Scientist: The target is the sulfur reduction protein DsrE from Shewanella: MKQIAVIFRTAPHRNGKAREGLEFALLAANLDQQVSLIFLDEGIFNLLAAQQPELIGNKDYIASFKAVDFYDIEPVLVAEEALAKFSLTQADLLYPASVSNAASIQQHLQSVDEVLVF

The starting nanobody, numbered sequentially along its chain, is: QVQLVESGGGLVQAGGSLRLSCAASGSTNIARVMGWYRQAPGKQREVVATSYLLGGPAYADSVKGRFTISRDNDKNTVDLQMNNLKPEDTADYYCRAIFIGSGGRRVSYWGQGTQVTVSS

Folding the sequences together gives this model.
Amino acid sequence: MKQIAVIFRTAPHRNGKAREGLEFALLAANLDQQVSLIFLDEGIFNLLAAQQPELIGNKDYIASFKAVDFYDIEPVLVAEEALAKFSLTQADLLYPASVSNAASIQQHLQSVDEVLVF
Amino acid sequence: QVQLVESGGGLVQAGGSLRLSCAASGSTNIARVMGWYRQAPGKQREVVATSYLLGGPAYADSVKGRFTISRDNDKNTVDLQMNNLKPEDTADYYCRAIFIGSGGRRVSYWGQGTQVTVSS
């Protein structure tokens, strides 16, 4: 079983990268890999839109995001620096994630077998 | 420490009904996510139904229309009403709850499971 970290750096709109990252994460988890999710930069907006398809204009994305709970995908991390940059807190997130500092995220990334960025 | 206790499993004839219940104790916070999973022998664990604090429930395709999830936020309980049961629903059923703890940390807890057997 490989440990795979999937990093989301882009918002859930227009370019399809967030959808690609989520689809990859679900595929990897379905193939019995240990998947973690990390939200950095504008990627944190994916955690605001997870339960509100109208905000991202794509119902398939929301259905896919709810599928994260179909698997044991852990940890789910969000960068405290990114939240602060956009004046957001844990309470603003519609999908629960651990608020983590840069050092903790770096340590996690050093512990996994593969890292993919979207 | 949070503990999840499931109840309501048992043996039932095909076409019958069961109601599973799960209570989370040891936390004053409301769980952000509570759900039911199942695992049949020799198969991977799968989600059955999930209740989100913010948003509507989600169901596996195989149980839509037969199973209904409901939660009580004040008691941190989640129930699964299972109607029109089929032999294929035979499995160990597990409760899961996700909380936000101190420091904004996401923490996931699992129950010990309750067995559901549906005889034909």
């Amino acid at each position: 079983m490989k440990q795979i970290a999937v990093i989301f750096r882009t918002a859930p709109h227009r370019n399809g990268k967030a959808r690609e990252g989520l689809e990859f994460a679900l595929l990897a988890a379905n193939l019995d890999q240990q998947v973690s999710l990390i939200f950095l930069d504008e990627g944190i907006f994916n955690l605001l839109a997870a339960q509100q398809p109208e905000l991202i204009g794509n119902k398939d994305y929301i259905a896919s995001f709810k599928a994260v709970d179909f698997y044991d995908i852990e940890p789910v991390l969000v960068a405290e620096e990114a939240l602060a940059k956009f004046s957001l807190t844990q309470a603003d997130l519609l999908y629960p994630a651990s608020v983590s500092n840069a050092a903790s995220i770096q340590q996690h990334l050093q512990s996994v077998d593969e890292v993919l960025v979207f | 420490q949070v503990q999840l206790v499931e109840s309501g499993g048992g043996l039932v004839q095909a076409g019958g009904s069961l109601r599973l219940s799960c209570a989370a104790s040891g936390s004053t916070n409301i769980a952000r996510v509570m759900g039911w999973y199942r695992q049949a022998p020799g198969k991977q664990r799968e989600v059955v139904a999930t209740s989100y604090l913010l948003g509507g429930p989600a169901y596996a395709d195989s149980v839509k229309g037969r199973f209904t999830i409901s939660r009580d936020n004040d008691k941190n309980t989640v129930d699964l009403q299972m109607n029109n049961l089929k032999p294929e629903d035979t499995a160990d059923y597990y409760c899961r709850a996700i909380f936000i703890g101190s420091g904004g940390r996401r923490v996931s807890y699992w129950g010990q499971g309750t067995q559901v057997t549906v005889s034909s």

Colleague: Every structure and every gain, loss or tie here is computed rather than measured.

Scientist: Does G55L, in the binder's CDR2, improve binding?

Colleague: Yes, predicted binding improves, making this the running best. Glycine had no steady contact. Leucine packs against the target's Lys66, Leu94 and Tyr95, and its backbone hydrogen-bonds to Lys66. It probably fills vacant, largely nonpolar space.

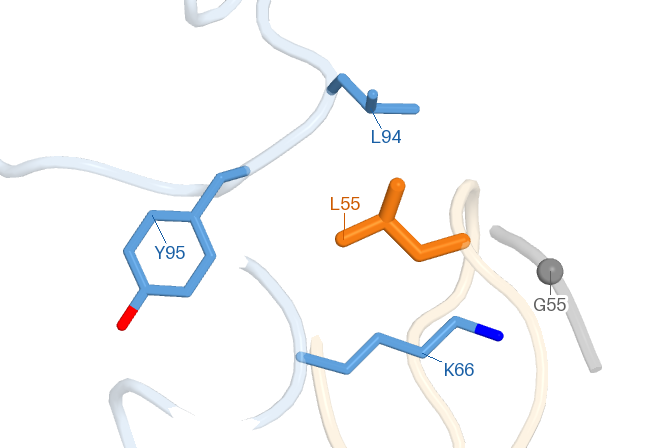
G55L beside target Lys66, Leu94 and Tyr95, with the old side chain gray, the new one orange and target residues blue. Dashes in these pictures mark polar contacts in a single prediction; a bond that most other predictions lack is treated as absent in the text.

Scientist: Does A58L, also in CDR2, weaken the interaction?

Colleague: Yes, the modelled interaction weakens. Leucine touches the target's Lys66 and Phe70 just as alanine did, while the binder's Leu55 loses its backbone hydrogen bond. The extra bulk may nudge the loop aside.

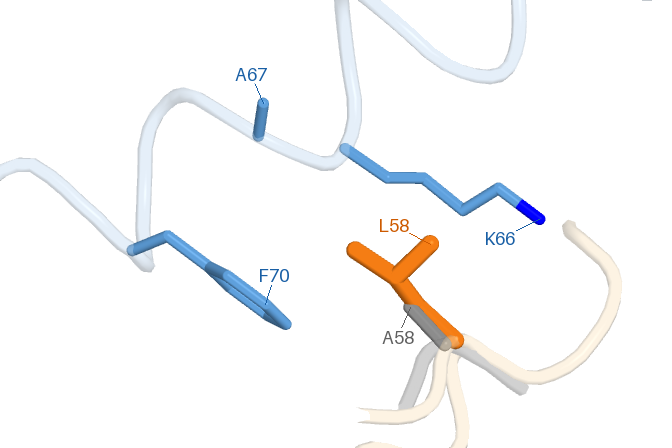
A58L beside target Lys66, Ala67 and Phe70.

Scientist: Does R32F, in CDR1, give better affinity than the running best?

Colleague: No, far poorer predicted affinity. Arginine hydrogen-bonded to the backbone of target Leu93 and lay against Pro96. Phenylalanine's ring cannot donate that bond, which may matter, but the variant cannot be placed reliably.

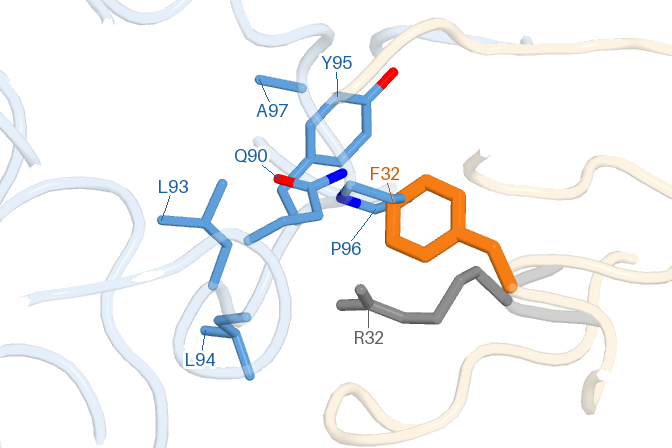
R32F overlaid on the earlier design's pose, near target Leu93 and Pro96.

Scientist: Do R32I, T50M and R106H, one in each CDR, hurt binding?

Colleague: Yes, predicted binding suffers badly, and no dependable pose emerges. Besides the binder's Arg32, this replaces Thr50, which touched target Phe70, and Arg106, which salt-bridged to target Asp69 and lay along Tyr95 through Ser98. Losing both arginines is a plausible cause, but no mutation is isolated.

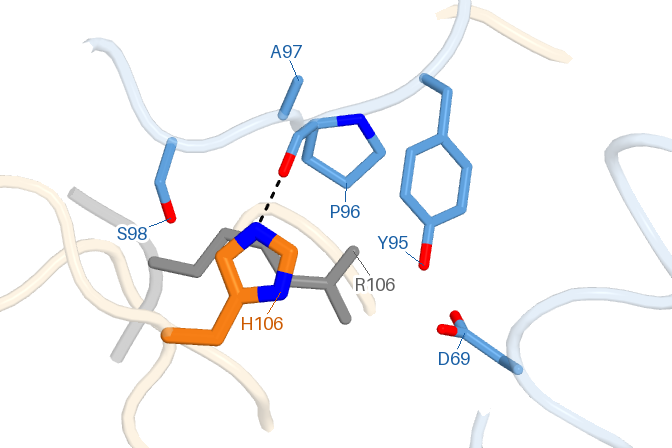
R106H beside target Asp69 and Tyr95 through Ser98.

Scientist: Are L54K and P57E in CDR2, with F99I in CDR3, an upgrade?

Colleague: Yes, a predicted upgrade, and all three carry forward. Lysine keeps leucine's contact with target Leu94 and adds a hydrogen bond to the Ala91 backbone, suiting a long chain with a polar tip. Binder position 57 keeps its backbone bond to target Lys66, and position 99 has no steady contact either way. The credit cannot be divided.

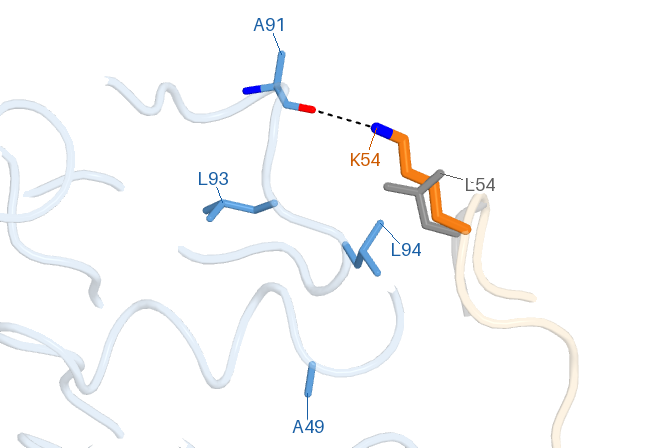
L54K beside target Ala91, Leu93 and Leu94.

Scientist: Is the binder worse after V33I in CDR1 and R106Y in CDR3?

Colleague: Yes, it is expected to bind far worse, with no trustworthy pose. The binder's Val33 touched target Pro96, while Arg106 paired with Asp69 and hydrogen-bonded to Tyr95 and the Pro96 backbone. Tyrosine lacks arginine's charge and flexibility, making it the likelier culprit, though both mutations came together.

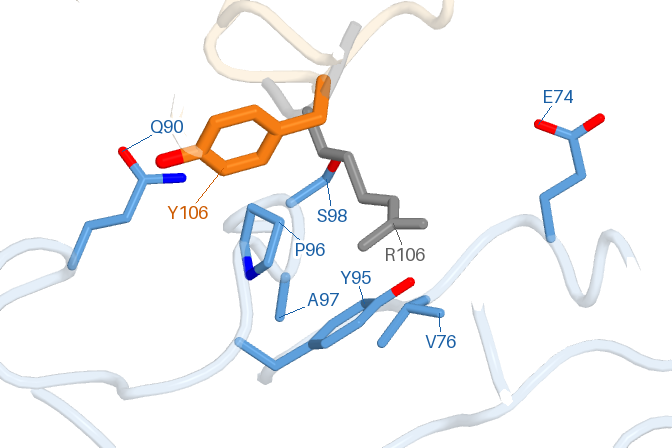
R106Y beside target Glu74, Val76 and Tyr95 through Ser98.

Scientist: Does Y52W, in CDR2, improve binding?

Colleague: No, it makes predicted binding much worse. Tyrosine hydrogen-bonded to the target's Asp69 and Lys66 backbone. Tryptophan rests against Lys66, Tyr95 and Pro96 but makes neither bond, and the binder's Val33 loses Pro96. The site seems to favor the smaller ring and its hydroxyl.

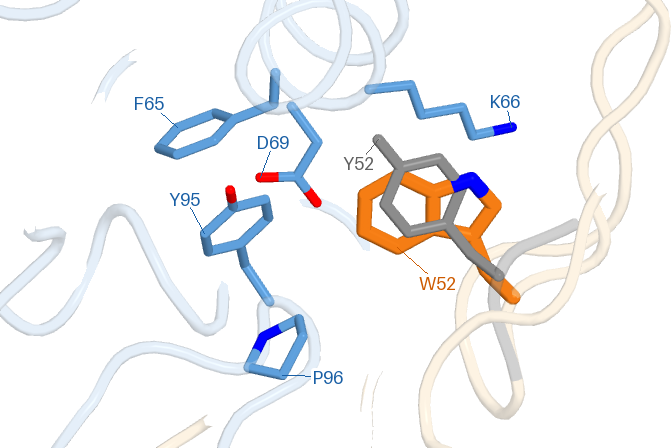
Y52W beside target Lys66, Asp69, Tyr95 and Pro96.

Scientist: Do K54W and E57I, both in CDR2, weaken the interaction?

Colleague: Yes, the computed interaction is weaker. Tryptophan still touches target Leu94 but gives up lysine's bond to the Ala91 backbone, while isoleucine retains the backbone bond to Lys66. The binder's Gly104 also loses its bond to target Gln90. The missing lysine tip may be responsible.

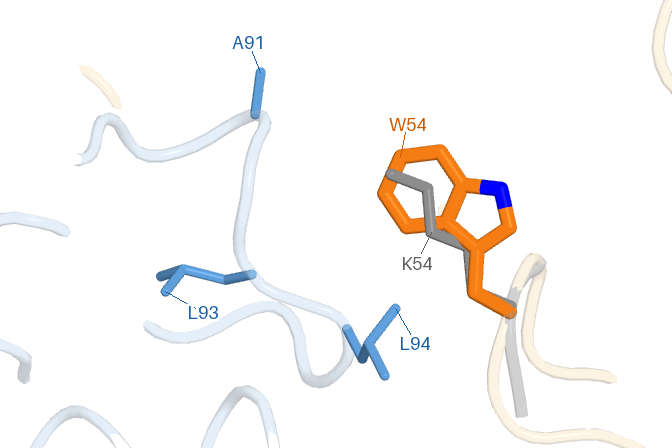
K54W beside target Ala91, Leu93 and Leu94.

Scientist: Does E57I with G104L, in CDR3, give better affinity than the running best?

Colleague: Yes, better predicted affinity, so both are kept. Leucine trades glycine's backbone bond to target Gln90 for packing against Gln90 and Val99, preserving the backbone pairing with Val99. Isoleucine loses the Lys66 bond and only grazes target Ile62. The added packing may help, but neither mutation is tested alone.

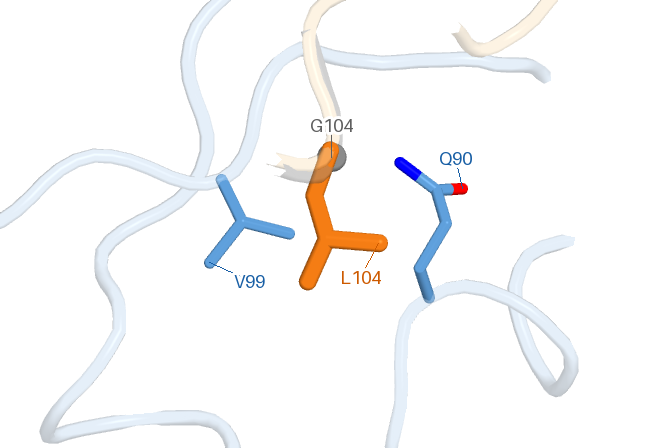
G104L beside target Gln90 and Val99.

Scientist: Do I98F and L104T, both in CDR3, hurt binding?

Colleague: Yes, modelled binding suffers. Phenylalanine keeps isoleucine's contact with target Pro96 and reaches Asp69, while the binder's Arg96 shifts its salt bridge from Asp69 to Asp72. Threonine swaps packing on target Gln90 for a backbone bond. The ring may crowd the acidic patch, though either mutation could be responsible.

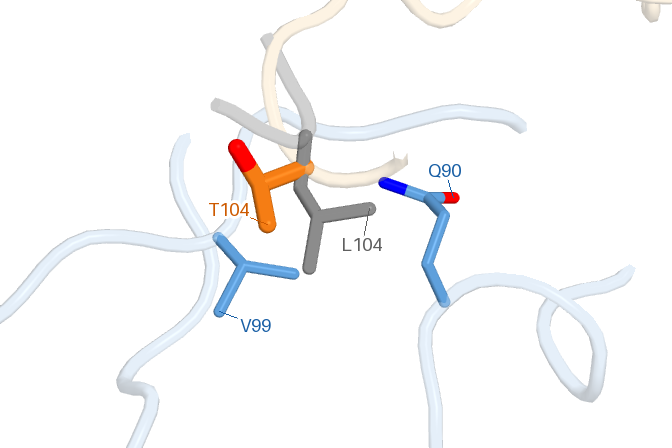
L104T beside target Gln90 and Val99.

Scientist: Are L55V and A58D, in CDR2, an upgrade?

Colleague: No, a predicted downgrade. Aspartate gains a salt bridge to target Lys66. Valine keeps Leu94 but exchanges leucine's contacts with target Phe65 and Tyr95 for Asn58 and Ile62, and the binder's framework Val47 loses target Phe70. The new charge pair apparently cannot offset the altered packing.

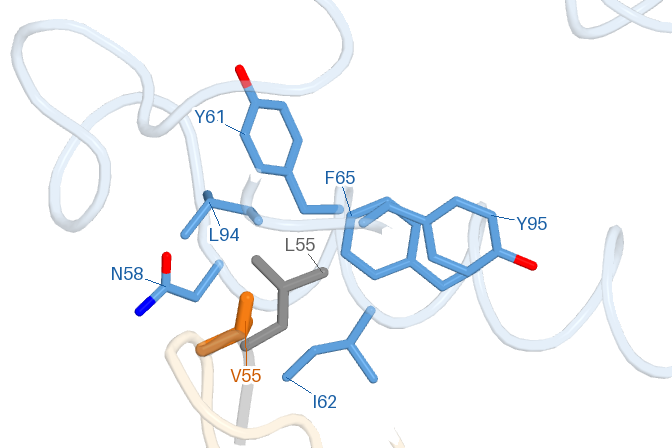
L55V beside target Asn58, Ile62, Phe65, Leu94 and Tyr95.

Scientist: Is the binder worse after L55Y and Y59R in CDR2?

Colleague: Yes, it is predicted to bind far worse, and its placement becomes uncertain. The binder's Leu55 nestled against target Phe65, Leu94 and Tyr95, and Tyr59 made a backbone bond to target Lys66. Tyrosine might overfill leucine's space, or arginine might repel that lysine.

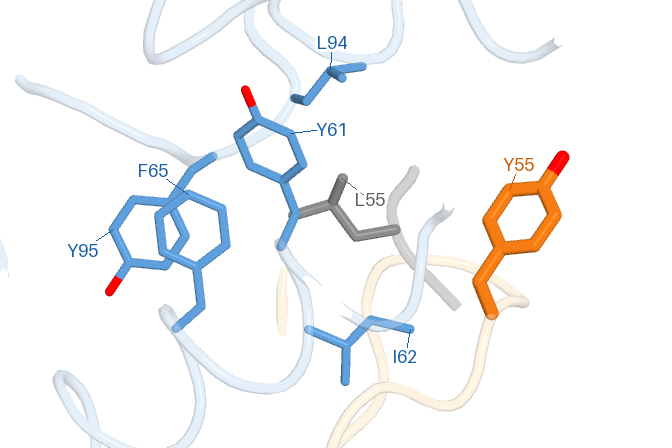
L55Y overlaid on the earlier design's pose, near target Phe65, Leu94 and Tyr95.

Scientist: Does R106P, in CDR3, improve binding?

Colleague: No, predicted binding is far worse, with no credible pose. Arginine lay against the target's Val76, Tyr95, Ala97 and Ser98, hydrogen-bonding through both side chain and backbone. Proline lacks the reach, charge and backbone NH. Every replacement tried here removes the long, charged side chain, and this step isolates the position.

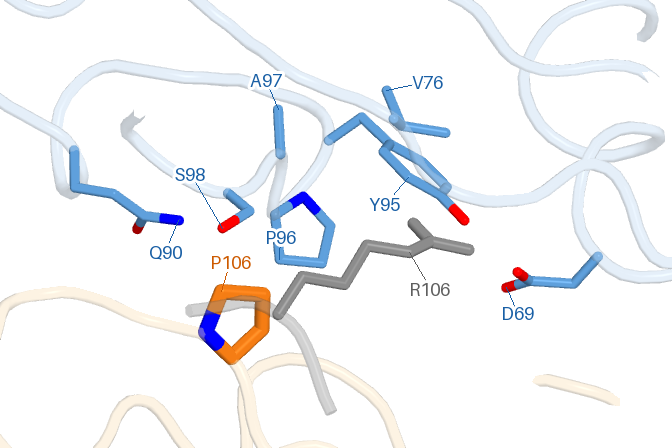
R106P beside target Asp69, Val76 and Tyr95 through Ser98.

Scientist: Do V33I, A58L and L104G, one per CDR, weaken the interaction?

Colleague: Yes, the predicted interaction weakens. Isoleucine keeps valine's contact with target Pro96, glycine trades packing for a backbone bond to Gln90, and Leu58 touches target Phe70 instead of Ile62. The binder's Arg96 loses its salt bridge, and Ile98 loses target Pro96. A58L is a suspect, having fared poorly alone.

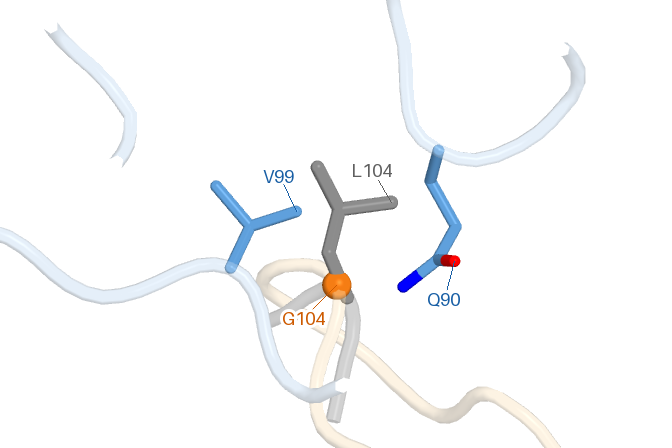
L104G beside target Gln90 and Val99.

Scientist: Does K54R, in CDR2, give better affinity than the running best?

Colleague: No, about equal predicted affinity, so lysine stays. Arginine likewise touches target Leu94 and bonds to the Ala91 backbone. Either long, positive side chain seems to serve.

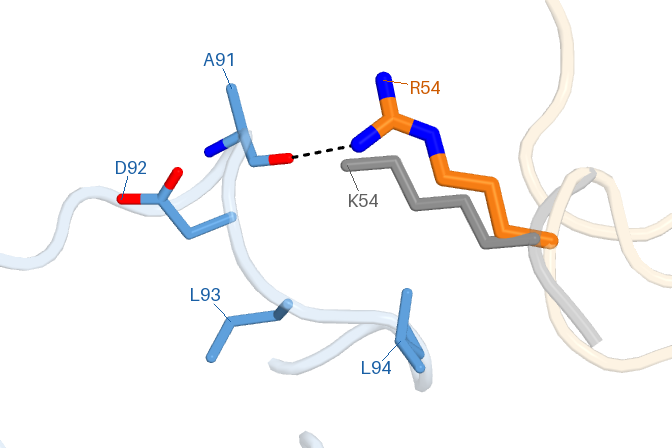
K54R beside target Ala91 through Leu94.

Scientist: Do V33I and L104G with S108E, in CDR3, hurt binding?

Colleague: No, they help predicted binding, and all are kept. Isoleucine again touches target Pro96, and glycine gives up leucine's packing but retains the backbone pairing with Val99. Serine had no steady contact, whereas glutamate sits near the like-charged target Glu74, which hardly explains a gain. However, the binder's Arg106 gains a salt bridge to Glu74, and Ile57 regains its bond to target Lys66. V33I and L104G fared worse alongside A58L, so their company evidently matters.

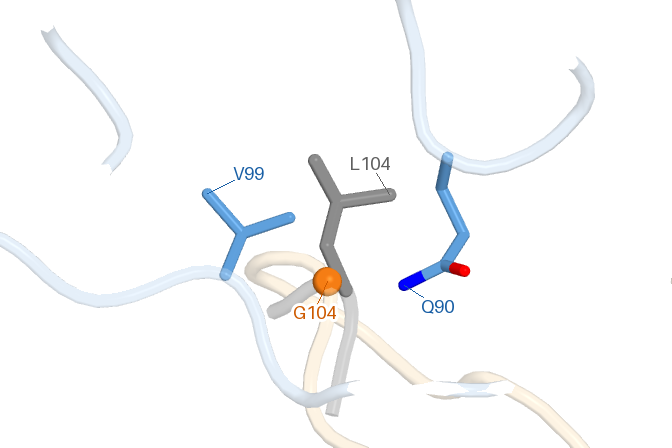
L104G beside target Gln90 and Val99.

Scientist: Which design is best overall?

Colleague: That last one, predicted to bind far better than the start, with a confidently modelled interface. It carries V33I, L54K, G55L, P57I, F99I and S108E: QVQLVESGGGLVQAGGSLRLSCAASGSTNIARIMGWYRQAPGKQREVVATSYLKLGIAYADSVKGRFTISRDNDKNTVDLQMNNLKPEDTADYYCRAIIIGSGGRRVEYWGQGTQVTVSS

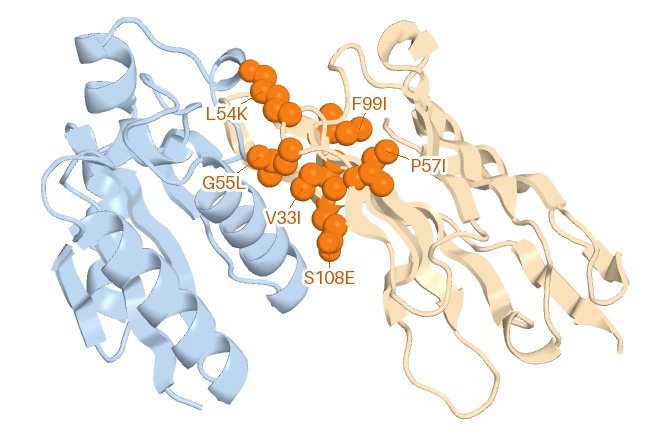
The final complex, with the target pale blue, the binder pale orange and side chains differing from the start as orange spheres.

Scientist: What does this target want from a binder?

Colleague: The predictions favor arginines at binder positions 32 and 106, hydrogen-bonding to the target's backbone between Gln90 and Ser98. The binder's Arg96 and Arg106 also meet the acidic Asp69 and Glu74. In CDR2, they favor tyrosine at 52 for its bond to target Asp69, lysine or arginine at 54 to reach the Ala91 backbone, and leucine at 55 against Phe65 and Leu94. Aliphatic side chains at binder positions 33 and 98 cover target Pro96, while glycine or leucine at 104 preserves the backbone pairing with Val99.

They disfavor enlarging the binder's Ala58, replacing Arg32 or Arg106, and putting tryptophan at 52. Aromatics at 54, 55 and 98 also look unpromising, though those appear only in combinations.